# Side-chain swaps in a minibinder against sigma-24

The surface this minibinder covers is mostly helical, with a few loop residues alongside, and it mixes aromatic and aliphatic side chains with charges of both signs. It belongs to RNA polymerase subunit sigma-24 from Armatimonadota, and the sequence here may be just one domain of that protein.

Target: MSAVIEKTRNEAFDEDLILVERHLTGDAAAFELIYRKYYDKVFAIARGVLMDADEAADAVQEVFTLVYRHISRFDRRSKFSTWLFRIAVNRSIQEARKHRHRHRNVELTEAAGKEAPVETEEMDPRVQASLAQLAPQDRALLTLFYWEELSLNEIADSIGCNVNAAKTRLYRARERFRSHYEEEIS

Starting binder, 64 residues: MEKEKEQRIMFILKLFAKNGLTTDVLIPKLGKEVYEEMIKYIQENPDATPEEGLKKLKKLLKKQ

Backbone model:
């Protein structure tokens, strides 16, 4: 009984594995399909960590370069998406630590190489300021949980820790956000 | 576009509901009743999927 259930679960996410296998067997179009499928999610992760659309666009290009180079080493023990998100998270945190997030009066009407439609209002400036005060790894956790809405198991896989550690880190990231936000509105 | 705007709204609603915070930015955008109903819904339904949360928001917005 247990083996049937496990087999069914593995089959439920074969779509990504099909694309990966097509790429590894020489289908030149397969990687572009992976890129198109995941571009927006990788951009959202990078933007959540870096808080700058131009820096996020640059990070996305680097993420997919790394994915292309290392896709043959994807071990299939985890979902392809969480393996890819781990690269996106790690690269975005590394960039945030190197360059210190630049603060500009930037309206987000156009990003490098991506055309945003007519843009809506930015996030509440007090929310923005509170997120900016977090360490990059805390912003990553809040982005993964609240923006990408990953499960705790998927987050644990994406950041390379066990589920209990992911729970603790997320709780602390929320508490740090709350503390900064309460300071912003006082 | 419209999907990103909805996602941003849900991000803030969930983050604030879980931390007991209030925002005066979303109330003008959503309306006071929709905002308060969404906060209540999120707090009462911690296991709701992203799709369920967004469906609830859209339903409340139709009522104006």
């Amino acid at each position: 009984m247990s083996a049937v259930i496990e087999k069914t679960r593995n089959e439920a996410f074969d779509e990504d594995l099909i694309l990966v296998e097509r790429h590894l067997t020489g289908d030149a179009a397969a990687f572009e399909l992976i890129y198109r499928k995941y571009y927006d999610k990788v951009f959202a992760i990078a933007r959540g960590v870096l808080m700058d659309a131009d820096e996020a666009a640059d990070a996305v290009q680097e993420v997919f370069t790394l994915v292309y180079r290392h896709i043959s080493r994807f071990d299939r023990r985890s979902k392809f998406s969480t393996w890819l998100f781990r690269i996106a998270v790690n690269r975005s945190i590394q960039e945030a630590r190197k360059h210190r997030h630049r603060h500009r009066n930037v309206e987000l009407t156009e990003a490098a190489g991506k055309e945003a439609p007519v843009e809506t209002e930015e996030m509440d400036p007090r929310v923005q300021a509170s997120l900016a005060q977090l360490a990059p790894q805390d912003r990553a956790l809040l982005t993964l949980f609240y923006w990408e809405e990953l499960s705790l198991n998927e987050i644990a896989d994406s950041i390379g820790c066990n589920v209990n550690a992911a729970k603790t880190r997320l709780y602390r990231a929320r508490e740090r956000f709350r503390s900064h936000y309460e300071e912003e509105i006082s | 576009m419209e999907k990103e705007k909805e996602q941003r709204i849900m991000f803030i609603l969930k983050l604030f509901a879980k931390n007991g915070l209030t925002t005066d930015v979303l109330i003008p955008k959503l309306g006071k009743e929709v905002y308060e109903e969404m906060i209540k819904y999120i707090q009462e339904n911690p296991d709701a999927t992203p799709e369920e949360g967004l469906k609830k928001l859209k339903k409340l917005l139709k009522k104006q």

Every structure and binding effect below comes from computation, not measurement. Each trial makes one swap in the current lead, the best design so far, and is compared with it.

## Q7L

What does leucine do in place of the binder's Q7? Q7L is expected to be a weaker binder than the start. The swap trades a polar amide in helix 1 for a hydrocarbon. Neither design can be placed reliably on the target, so contacts offer no explanation.

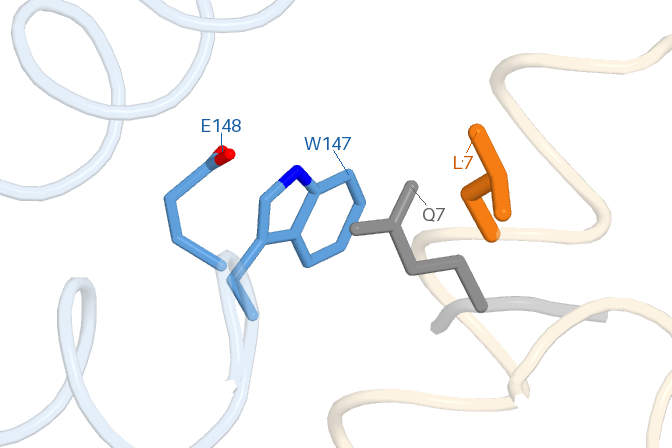
Q7L near target W147 and E148, with the old side chain in gray, the new one in orange and target residues in blue. Throughout, dashed lines are the polar contacts of just the one model drawn; the text follows the consensus of the predictions, so the two can differ.

## D24E

How does a longer acid fare in the binder's helix 2? D24E gives a weaker predicted binder. Glutamate keeps the charge and adds a methylene, but the complex remains uncertain, and the start stays in the lead.

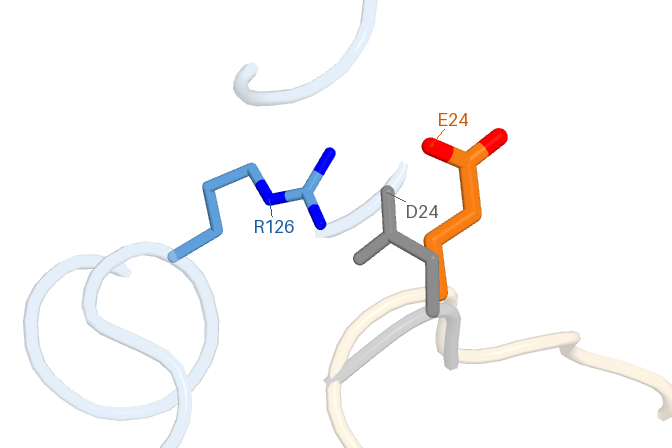
The D24E swap beside target R126.

## D24H

And histidine at the same position? With D24H, too, the binder is expected to be weaker. A mostly neutral ring replaces the acid. Aspartate may suit this spot better than either alternative, though there are no dependable contacts to say why.

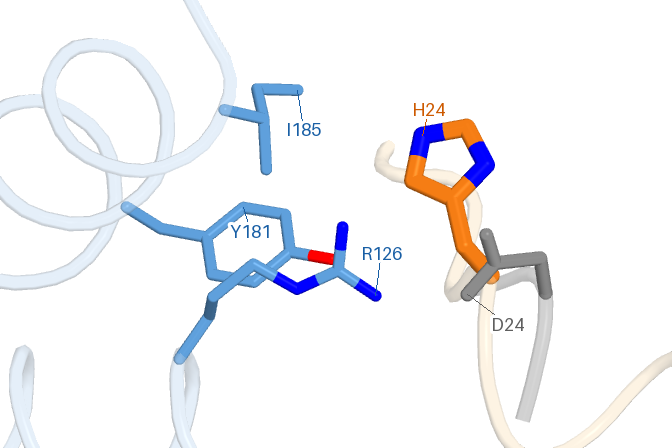
D24H with target R126, Y181 and I185.

## L15A

What if the binder's L15 shrinks to alanine? The prediction for L15A is a weaker binder. Alanine suits helix 1 but offers much less nonpolar surface, a plausible cost that cannot be traced without a settled binding position.

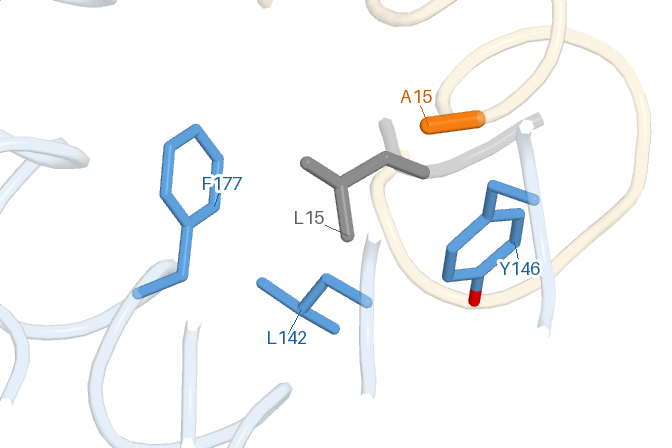
L15A shown with target L142, Y146 and F177.

## F16Y

Does a hydroxyl on the binder's F16 matter? F16Y is expected to bind more weakly. Tyrosine gives this helix 1 ring a polar tip, which is generally costly to bury unpaired, but the complex is too uncertain to confirm that here.

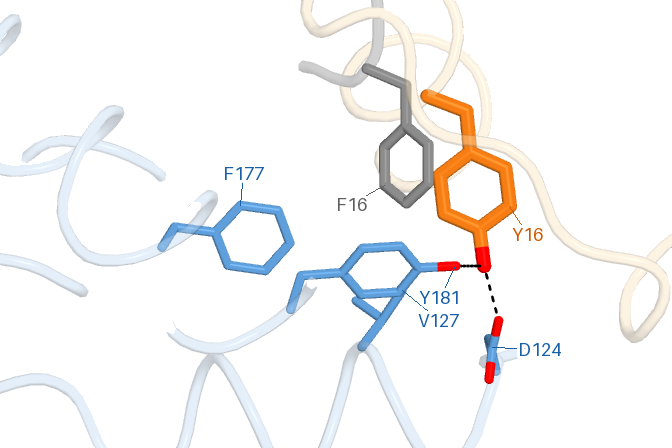
F16Y among target D124, V127, F177 and Y181.

## V25I

What comes of one more carbon on the binder's V25? V25I makes for a weaker binder in the prediction. Both side chains are branched and nonpolar, and no reliable contacts explain the preference in helix 2.

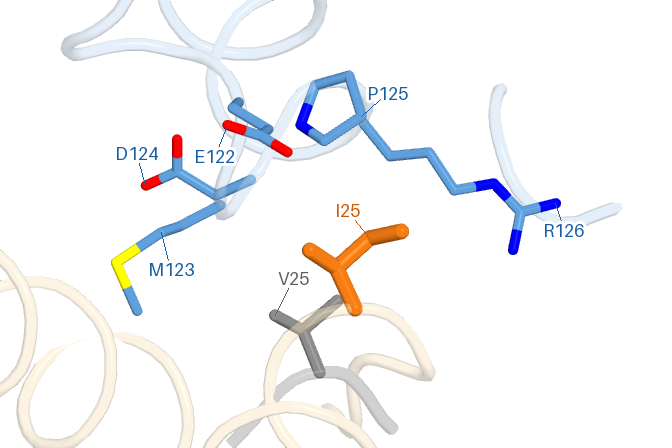
V25I alongside the target stretch from E122 to R126.

## K29R

How does arginine compare with the binder's K29? A weaker binder is expected from K29R. Helix 2 keeps its positive charge, now spread over a broader group. With the placement unresolved, the cause is unclear, and the start remains the current lead.

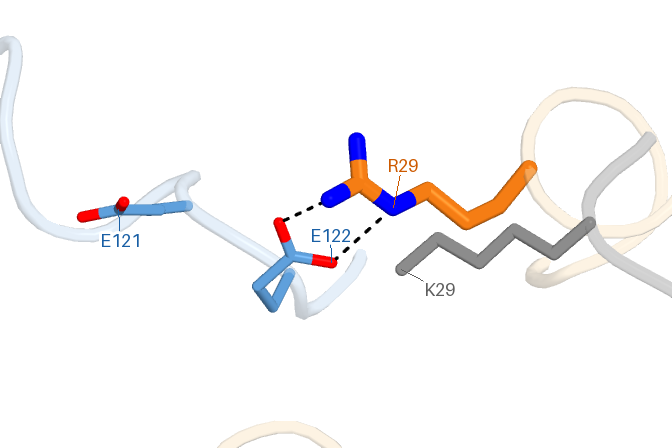
K29R with target E121 and E122.

## Q7K

What does lysine do in place of the binder's Q7? Q7K is expected to be a stronger binder, and it becomes the current lead.

Where the start has no clear placement, this design settles onto the target. K7 lies against target W147 and hydrogen bonds to its backbone. Lysine pairs a hydrocarbon stem, suited to an aromatic neighbor, with an amine that donates hydrogen bonds. That combination may be what counts, since leucine has no such donor and glutamine is shorter and uncharged.

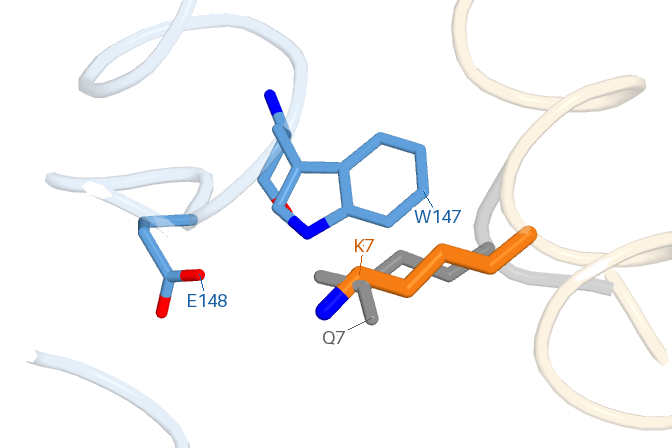
Q7K next to target W147 and E148.

## L15F

What if the binder's L15 grows into phenylalanine? L15F is expected to be a far weaker binder, and is dropped. In the current lead, L15 nestles against target Y146 and F177, whereas the variant has no trustworthy placement. The rigid ring probably crowds these aromatics. Since alanine also does worse, albeit in the starting design, leucine looks like a good match in size.

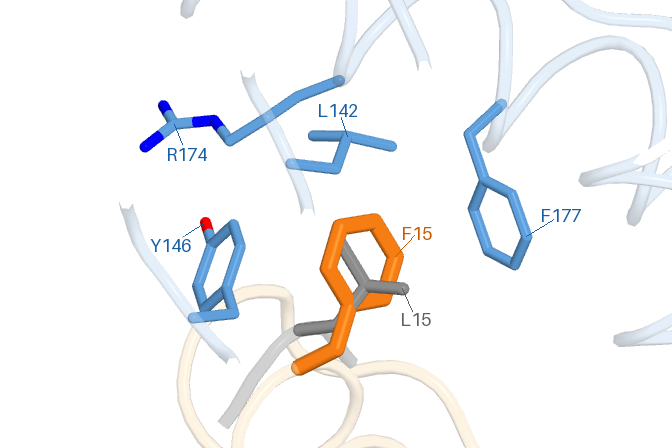
L15F among target L142, Y146, R174 and F177.

## P50I

How does isoleucine fare in place of P50, in the binder's helix 4? P50I yields a far stronger predicted binder and joins Q7K in the current lead.

Proline touches only target E149. Isoleucine keeps that contact, reaches target W147 and makes a backbone hydrogen bond to E149. Proline lacks a backbone NH, so restoring one plausibly allows the bond.

The interface also shifts elsewhere. Binder N19 gives up a backbone hydrogen bond to target R178, rests against that residue instead, and bonds to the backbone of target R174. Binder F11 loses touch with target L131. The gain may therefore reflect more than local contacts.

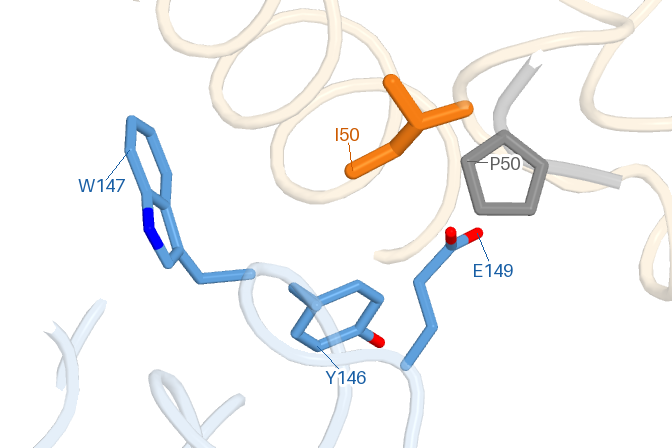
P50I with target Y146, W147 and E149.

## L21P

What does proline do at L21, in the loop after the binder's helix 1? With L21P, a much weaker binder is expected, so leucine stays. L21 leans on target F177, R178 and Y181, while the variant has no well-defined binding position. Proline shortens the side chain and restricts the backbone, and either could be responsible.

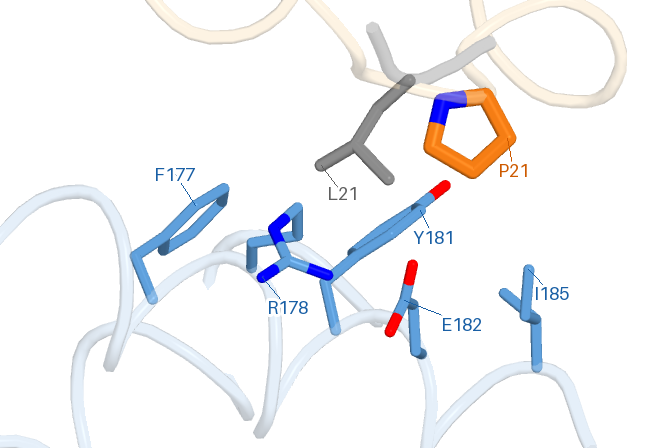
L21P laid onto the earlier design's pose, near target F177, R178 and Y181.

## F16W

How does a larger ring fare at the binder's F16? F16W is predicted to bind far more weakly and is set aside. Phenylalanine fits against target V127, F177 and Y181, but with tryptophan the whole arrangement becomes uncertain. Together with the earlier tyrosine result, this suggests a site with little room for added bulk or polarity.

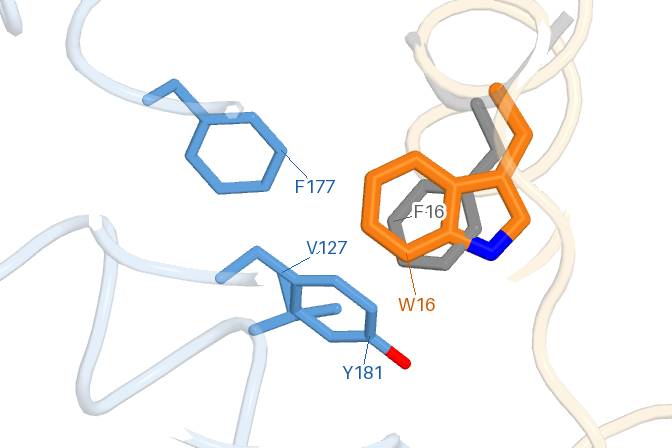
F16W beside target V127, F177 and Y181.

## T23E

What happens when the binder's loop residue T23 becomes glutamate? The expected result of T23E is a far weaker binder, and the current lead stands. Threonine hydrogen bonds to target D124, whereas the variant cannot be placed with confidence. Glutamate removes the hydroxyl donor and would bring a negative charge toward that aspartate, probably replacing attraction with repulsion.

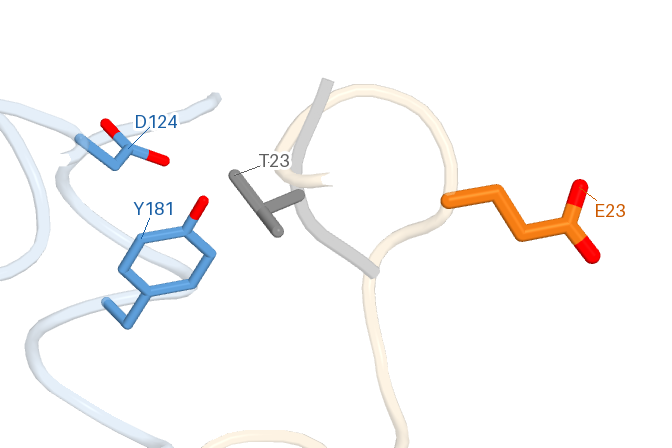
T23E laid onto the earlier design's pose, with target D124 and Y181.

## L21Y

What about an aromatic at the binder's L21? L21Y is expected to be a much weaker binder and is not kept. Leucine's contacts with target F177, R178 and Y181 give way to an unresolved complex. Both proline and tyrosine fare badly, so the site seems to prefer leucine's size and flexibility, even with aromatic neighbors.

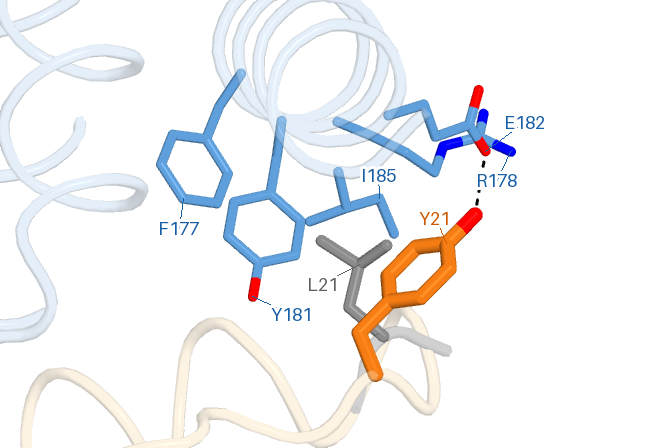
L21Y near target F177, R178, Y181, E182 and I185.

## P28K

What does lysine do in place of P28, in the binder's helix 2? P28K is expected to be a stronger binder and is carried forward. Neither residue makes lasting contact with the target, so contacts do not explain the gain. Removing proline may steady the helix, or the added charge may act at a distance.

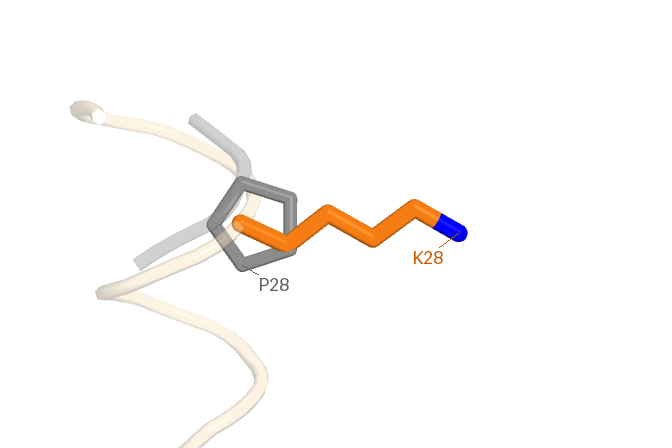
P28K, with no target residue close enough to be drawn.

## L26E

How does an acid fare at the binder's L26? L26E comes out as a weaker predicted binder, leaving the current lead unchanged. Neither side chain consistently touches the target, yet contacts vanish elsewhere: binder K7's salt bridge with target E148, binder I12's contact with target V127, and binder T23's hydrogen bond to target D124. Leucine may support the fold from helix 2, keeping those residues aligned.

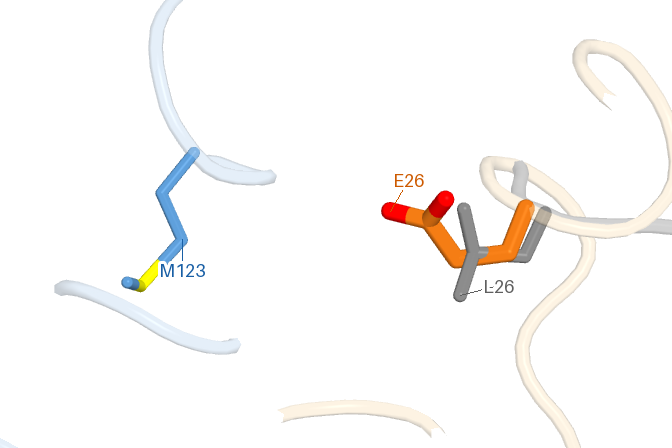
L26E with target M123.

## Q7K+P28K+P50I

The best design overall carries Q7K+P28K+P50I. It is expected to be a far stronger binder than the start, and its interface is confidently modelled.

Final binder: MEKEKEKRIMFILKLFAKNGLTTDVLIKKLGKEVYEEMIKYIQENPDATIEEGLKKLKKLLKKQ

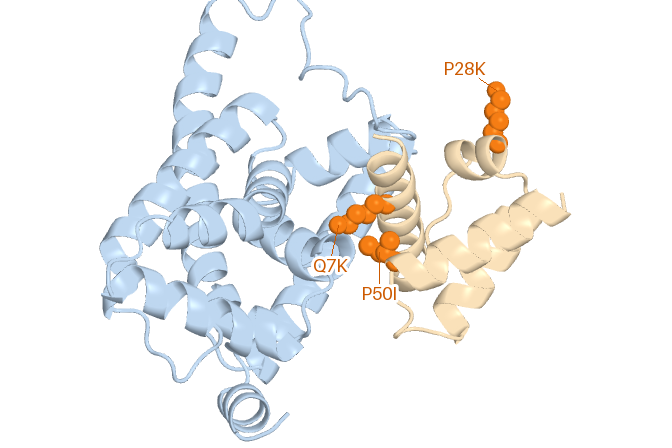
The whole final complex, with the target in pale blue, the binder in pale orange and side chains that differ from the start as orange spheres.

## What this target wants from a binder

The predictions favor a closely fitted nonpolar center, supplied by the binder's helix 1 and the following loop. Leucine is preferred at binder position 15, against target Y146 and F177, and at 21, against target F177, R178 and Y181. Phenylalanine suits position 16, against target V127, F177 and Y181. In the final model, binder F11 also meets target L131, Y146 and W147, and binder I12 meets target V127.

Around that center, they favor matched polar partners. Lysine at binder position 7 engages target W147 and E148, threonine at 23 bonds to target D124, and asparagine at 19 bonds to the backbone of target R174. Isoleucine at 50 holds target E149 through packing and a backbone hydrogen bond, though its W147 contact is absent from the final model. Salt bridges link binder E4, K14 and D24 to target R47, E149 and R126, respectively.

The predictions disfavor larger rings at binder positions 15, 16 and 21, alanine at 15, proline at 21, and glutamate at 23, facing target D124. Away from the interface, they favor keeping leucine at 26 and choosing lysine over proline at 28.